# Nanobody mutations against xanthine phosphoribosyltransferase

The target is xanthine phosphoribosyltransferase from the Terrabacteria group.

Target sequence: MEKLRKKILEEGMALNKTVLKVDSFLNHGVDPKLMYEIGTYFKNYYKDKGITKVFTIESSGIAPAVMTAMQMDLQMVTLKKQTSKILKGEVYQTTVHSFTKGLDYELTLSKKYINENDNILIIDDFLANGEAALGAARLVEASGAKVGGIGIVIEKSFQPGRDMLVEKGYDVYSLARIKKLDKDLIEFVEE

Starting nanobody, numbered sequentially along the chain: QVKLEESGGGLVQAGGSLRLSCAASGSTDSIILMGWFRQAPGKEREFVADINIKTGRTYYADSVKGRFTIYRDNYKNTVYLQMNSLKPEDTAVYYCNAWVLGSPFAYWGQGTQVTVSS

Co-folded model of the target and the binder:
Amino acid sequence: MEKLRKKILEEGMALNKTVLKVDSFLNHGVDPKLMYEIGTYFKNYYKDKGITKVFTIESSGIAPAVMTAMQMDLQMVTLKKQTSKILKGEVYQTTVHSFTKGLDYELTLSKKYINENDNILIIDDFLANGEAALGAARLVEASGAKVGGIGIVIEKSFQPGRDMLVEKGYDVYSLARIKKLDKDLIEFVEE
Amino acid sequence: QVKLEESGGGLVQAGGSLRLSCAASGSTDSIILMGWFRQAPGKEREFVADINIKTGRTYYADSVKGRFTIYRDNYKNTVYLQMNSLKPEDTAVYYCNAWVLGSPFAYWGQGTQVTVSS
């Protein structure tokens, strides 16, 4: 997606070898027209893959996911981050480690929003170490539903997350794939 | 905690068949997927097949579709890989793998060697 790459180069802040800040258009400020176009790319890729619902993780994934779900005419479901385990059988729940915060959280899905006939598109803003996306995939598989795809706005292809998901046979579609970061340096994977 | 134990590897001629088994023990009630990966000498580990324990839904790598069949034993927490029409390219160490709902980590077996002679 060429417009997204231009936006990352113009407004993104590469701080070091691992950190890219996109606060102006994705994570704090949100560019609604860009989010709509992102949703169009995901719709066009997934439209014939039998997707029944769009899942995302609160909060930064919501903007690209809702634009995708709207254009696909599907329900979006937000996976919730909880600080403690829920002992009742009304949820699927899995532990996820946040590398940016150095803390664990319980990624939580109410059982009422999924069934084993579902085919789920997982949308997230970033793919780096893959813990959040793998956690979402675990929740979907635990329900017996299918992971129909994993749509990523920005992928750090130099980190292990993509390889871990592709290794399990998941269809990872990323709109901007970053080969390398350094202070004031952003290199994309050649297509 | 889950433990995985593979068996059924061995030496077979091209065109032959083998059946691999993977038995899970420990906290098996939370296993959601079980499957197989393989690693040939000098190559990266690659996915072969998996099965959703709840539904029986299977997924296969393109290189093994139509030749390999993964299936489960509902009562013994065991999955099988039936490997037919074996080729020398199928020579690898085959690893059992399991996803557990409450764990951020996959569980791995020790591996079993499959050797396909020409």

All structures and binding outcomes here are computed predictions, not measurements.

## 1. L101I

L101I is predicted to be neutral, so the parent sequence stays as it is. In the binder's CDR3, Leu101 hydrogen-bonds through its backbone to target Thr94 and rests against Ala142. Isoleucine keeps both interactions and also reaches target Tyr92, suggesting that either branched aliphatic side chain fits.

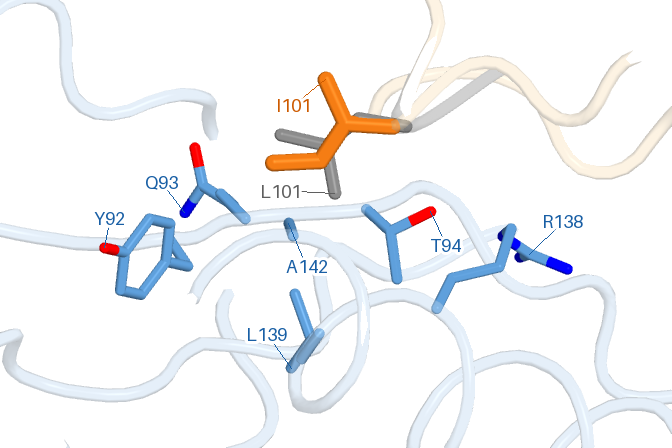
L101I near target Tyr92, Thr94 and Ala142, with the old side chain gray, the new one orange and target residues blue. Each close-up shows one of several predicted models, with close polar atoms joined by dashes; some don't hold up in repeat predictions, and the text doesn't count them.

## 2. L101F

With L101F, computed binding goes down sharply, and the mutation is dropped. The nanobody can no longer be placed reliably, leaving no new contacts to read. A rigid aromatic ring may be too bulky for the space leucine occupies beside target Ala142.

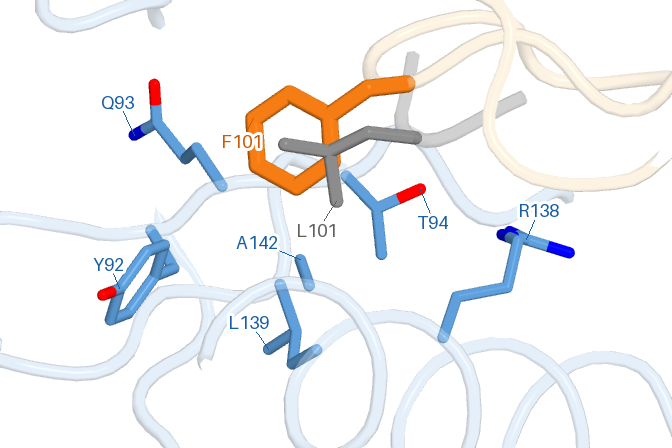
L101F beside target Tyr92, Thr94 and Ala142.

## 3. L101T/S103Q

The L101T/S103Q variant is predicted to be strongly deleterious and is set aside. In the parent sequence, Leu101 meets target Thr94 and Ala142, while the backbone of Ser103, also in CDR3, hydrogen-bonds to target Arg138. The variant's binding mode is uncertain. Threonine offers less nonpolar surface and glutamine needs more room, but their effects cannot be separated.

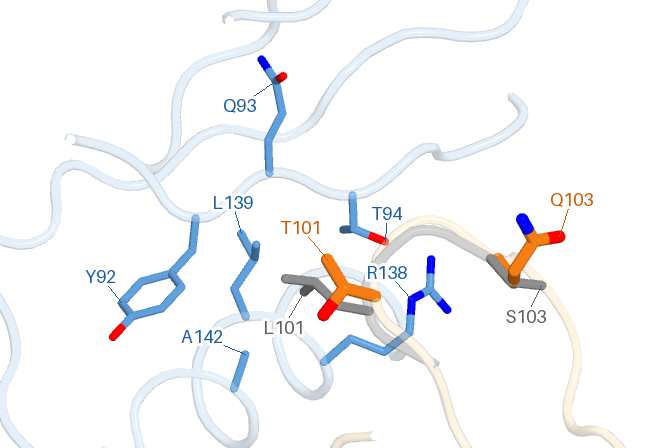
L101T/S103Q laid onto the parent's pose, near target Thr94, Arg138 and Ala142.

## 4. N97D

N97D is predicted to stabilize the complex, and this variant becomes the parent sequence. The binder's Asn97, in CDR3, hydrogen-bonds to Lys168 on a target helix. Aspartate turns that contact into a salt bridge. The gain plausibly comes from pairing opposite charges with almost no change in shape.

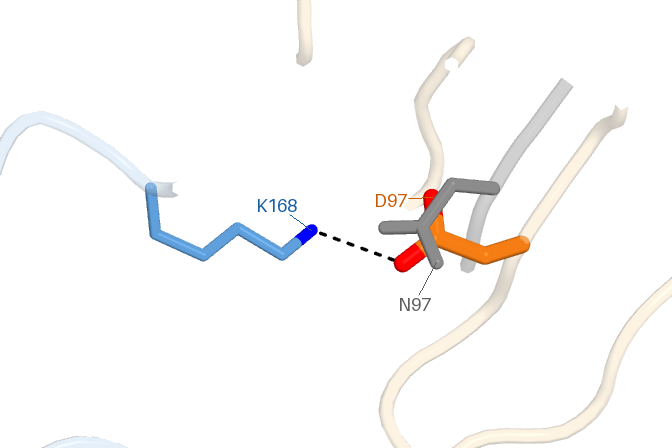
N97D beside target Lys168.

## 5. W99F

Predicted binding is much weaker with W99F, so tryptophan stays. The binder's Trp99, in CDR3, lies across target Leu134, Ala137, Arg138, Lys168 and Tyr170. With phenylalanine, no dependable arrangement of the complex emerges. The smaller ring probably cannot cover this broad patch of nonpolar groups and long side-chain stems.

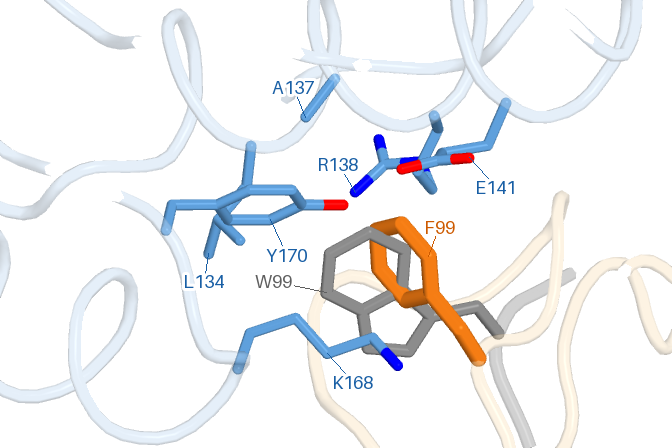
W99F among target Leu134, Ala137, Arg138, Lys168 and Tyr170.

## 6. L101M/P104N

L101M/P104N is predicted to destabilize the complex severely and is not retained. Methionine replaces the branched leucine beside target Ala142, and asparagine replaces a CDR3 proline that only brushes target Thr95, His97 and Arg138. The nanobody's position becomes unclear. Both mutations add flexibility, which could loosen the loop, though either might be responsible.

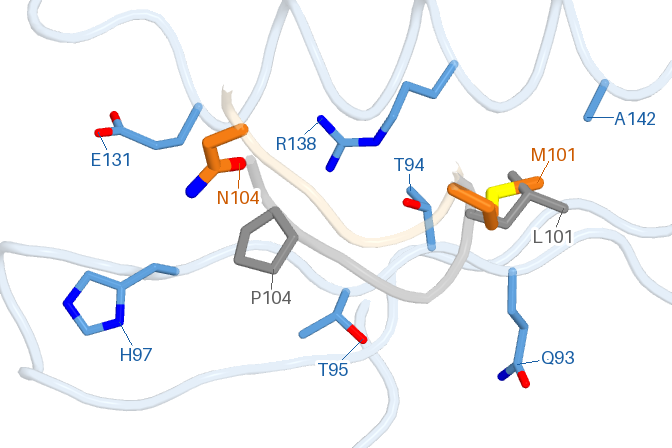
L101M/P104N near target Thr94, Thr95, His97, Arg138 and Ala142.

## 7. L101P/S103Q

Computed binding falls steeply for L101P/S103Q, and the parent sequence is unchanged. The binder's Ser103 now only grazes target Thr95 and Arg138, while Leu101 retains its backbone bond to Thr94. The variant yields no trustworthy placement. Proline lacks an amide hydrogen and could disturb that bond, but S103Q, shared with variant 3, may also contribute.

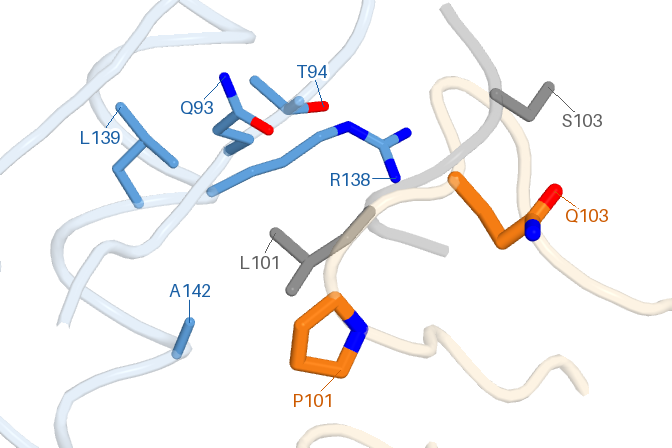
L101P/S103Q near target Thr94, Arg138 and Ala142.

## 8. W99Y/L101K

W99Y/L101K is predicted to be very harmful and is discarded. The binder loses both the large ring against target Leu134 and Tyr170 and the leucine against Ala142, and its orientation is unresolved. Tyrosine may be too small, as phenylalanine seems to be, and lysine brings positive charge near target Arg138. Neither effect is isolated here.

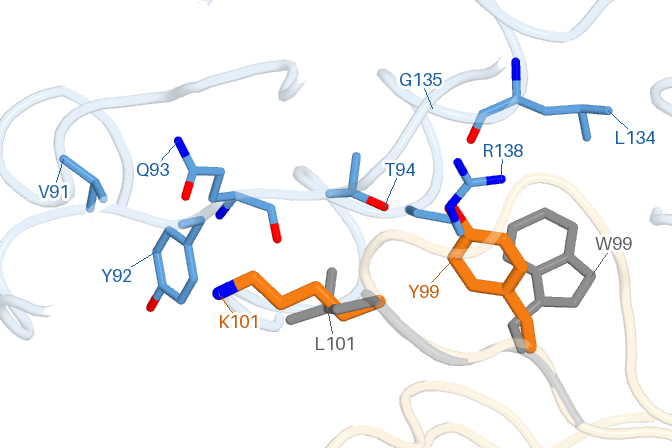
W99Y/L101K laid onto the parent's pose, near target Thr94, Leu134 and Arg138.

## 9. L33Y

L33Y is predicted to be beneficial and joins N97D in the parent sequence. In CDR1, Leu33 contacts only target Glu141. Tyrosine keeps that contact, extends to Leu134, Lys168 and Tyr170, and hydrogen-bonds to Tyr170. It appears to fill space that leucine leaves empty while supplying a polar tip.

Other binder residues adjust. Ile32 trades target Arg138 for Glu141, Asp50 settles against Lys168 as framework Phe37 and Phe47 lose touch with it, and Arg57 gains a hydrogen bond to the Gly169 backbone.

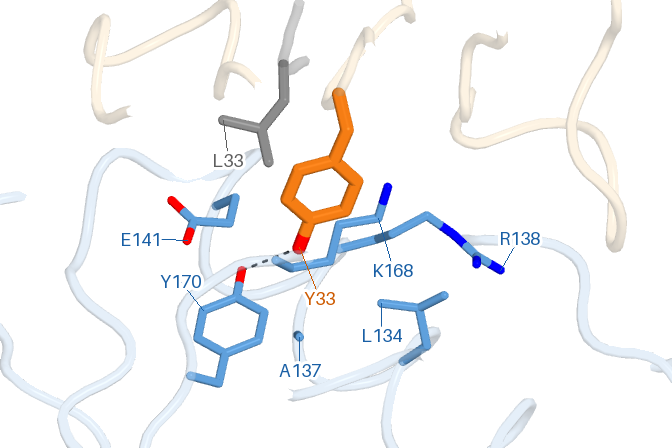
L33Y among target Leu134, Glu141, Lys168 and Tyr170.

## 10. Y59F

Y59F makes predicted binding far weaker, so Tyr59 remains. This CDR2 residue sits against target Val166, Glu167 and Gly169, and removing its hydroxyl leaves the modelled complex ill-defined. Tyr59 shows no hydrogen bond to the target, so the contacts do not explain the loss.

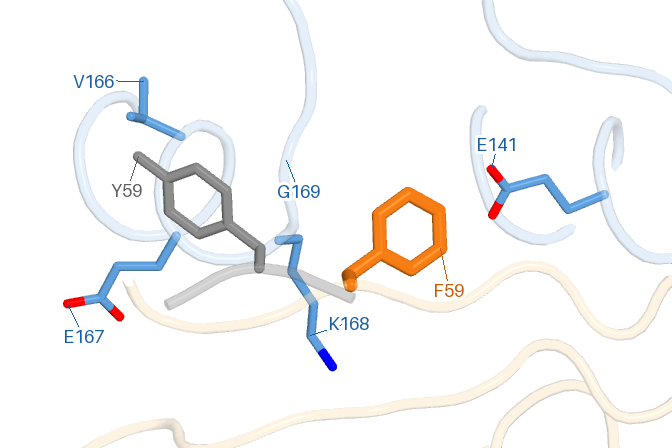
Y59F beside target Val166, Glu167 and Gly169.

## 11. G102N

For G102N, computed binding goes down greatly, and the variant is abandoned. The binder's Gly102, in CDR3, makes a backbone hydrogen bond to Thr95 on a target strand. With asparagine, the fit to the target cannot be established. A side chain might alter the loop's shape, but the contacts identify no cause.

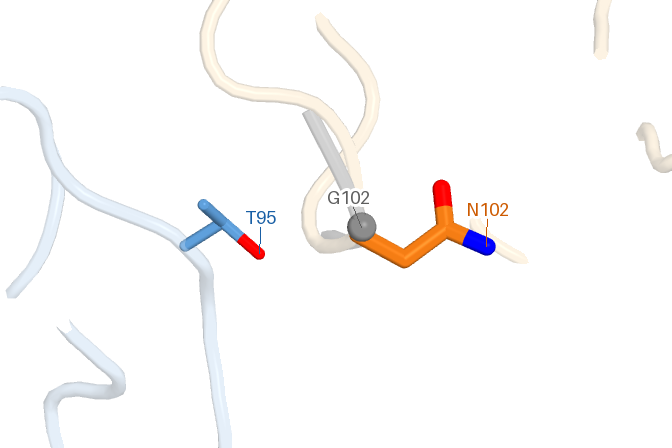
G102N laid onto the parent's pose, beside target Thr95.

## 12. N52I/G102D

N52I/G102D is predicted to be helpful, and both mutations enter the parent sequence. In CDR2, Asn52 hydrogen-bonds to target Glu141, whereas isoleucine nestles against it. Asp102 gives up glycine's backbone bond and only skims target Lys85 and Thr95. Elsewhere, binder Ile32 and Tyr33 gain contact with target Arg138, Lys54 meets Gly144, and Tyr59 leaves Val166.

Closer nonpolar contact or attraction to Lys85 could help, but neither mutation can be credited alone. Since aspartate is accommodated here, size alone is unlikely to explain the G102N result.

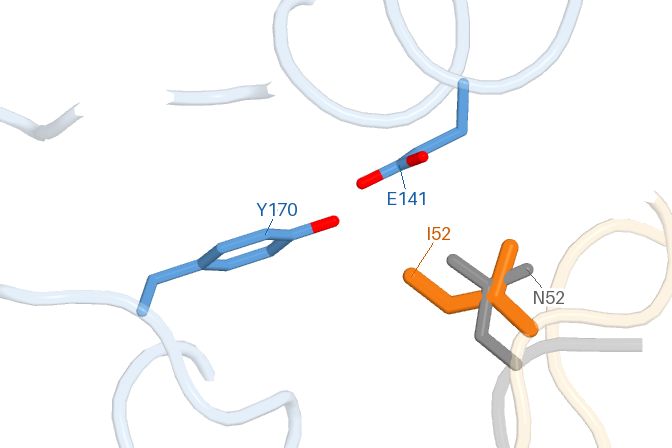
The N52I mutation near target Glu141 and Tyr170.

## 13. P104K

P104K is predicted to destabilize the complex markedly and is not carried forward. The binder's Pro104 now lies along target Thr95, Val96 and His97. Lysine keeps Thr95 and forms a salt bridge with the target's Asp104, but loses Val96 and His97.

Binder Leu101 gains target Gln93 and Asp102 gains a backbone bond to Thr95. However, Leu101 loses its backbone-to-backbone bond with Thr95, Phe105 leaves His97, and Ile32 leaves Arg138. Proline probably holds CDR3 against the strand in a way that an exposed salt bridge cannot replace.

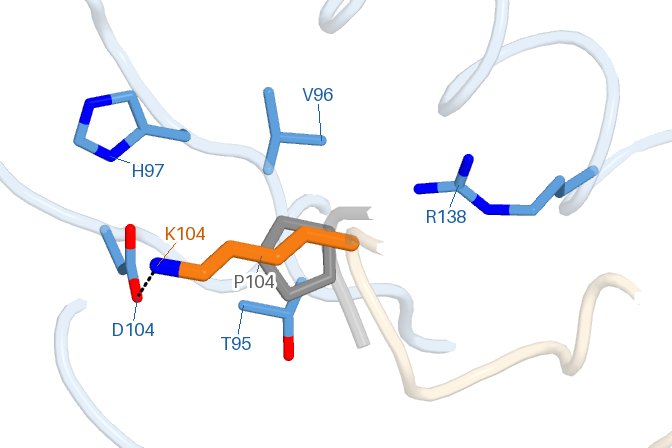
P104K near target Thr95, Val96, His97 and Asp104.

## 14. Y33R

Predicted binding is far weaker with Y33R, and tyrosine is kept. The binder's Tyr33 touches target Leu134, Arg138, Glu141, Lys168 and Tyr170, hydrogen-bonding to the last. Arginine gives no credible docking geometry. Although it could pair with Glu141, it lacks the aromatic ring and may be repelled by Arg138 and Lys168.

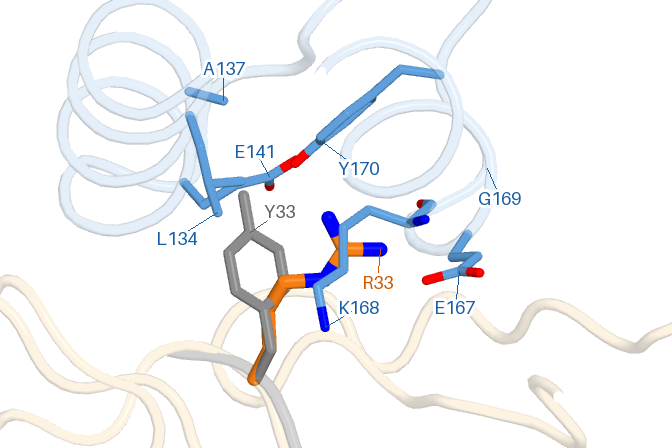
Y33R laid onto the parent's pose, among target Leu134, Glu141, Lys168 and Tyr170.

## 15. I52L

I52L is predicted to be highly deleterious, so the parent sequence stands. Binder Ile52 leans on target Glu141, while with leucine the nanobody's placement is doubtful. The two side chains are isomers, which suggests that shape matters here more than hydrophobicity, although the contacts do not show how.

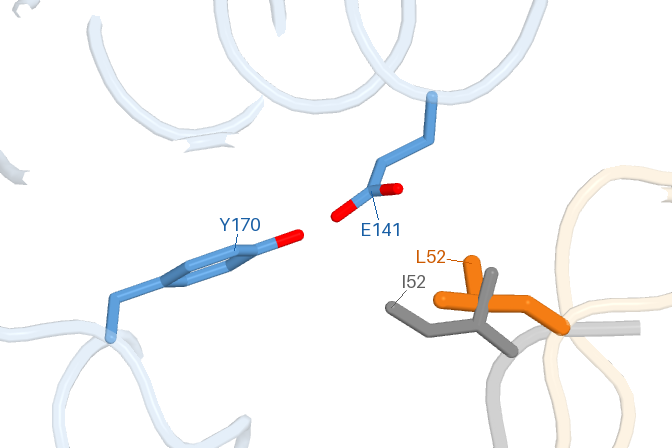
I52L near target Glu141 and Tyr170.

## The resulting design

The best design carries L33Y/N52I/N97D/G102D. Its predicted binding is much stronger than that of the starting nanobody, and its interface is modelled with confidence.

Final sequence: QVKLEESGGGLVQAGGSLRLSCAASGSTDSIIYMGWFRQAPGKEREFVADIIIKTGRTYYADSVKGRFTIYRDNYKNTVYLQMNSLKPEDTAVYYCDAWVLDSPFAYWGQGTQVTVSS

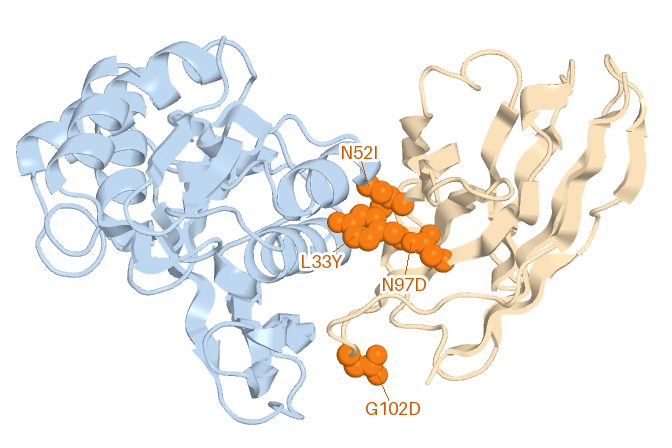
The final complex, with the target pale blue, the binder pale orange and the mutated side chains as orange spheres.

## What the predictions favor

On the target's helical surface around Leu134, Glu141 and Lys168, the predictions favor large aromatic binder residues: tryptophan at 99 and tyrosine at 33, whose hydroxyl reaches target Tyr170. They also favor acidic partners for Lys168. Binder Asp50 forms a salt bridge with it in the final model, and Asp97 does so when introduced, though that contact is not evident at the end.

Along the target strand from Thr94 to His97, the preferred CDR3 has leucine or isoleucine at 101, bonding through its backbone, and proline at 104. In CDR2, the predictions favor tyrosine at 59 near target Glu167 and isoleucine at 52 against Glu141, with the latter's benefit seen only together with Asp102.

The binder changes to avoid are a smaller ring at 99, phenylalanine at 59 or 101, arginine at 33, lysine at 104, leucine at 52 and asparagine in place of Gly102. Even conservative swaps can sharply weaken predicted binding, and a new salt bridge appears to help only when the surrounding fit survives.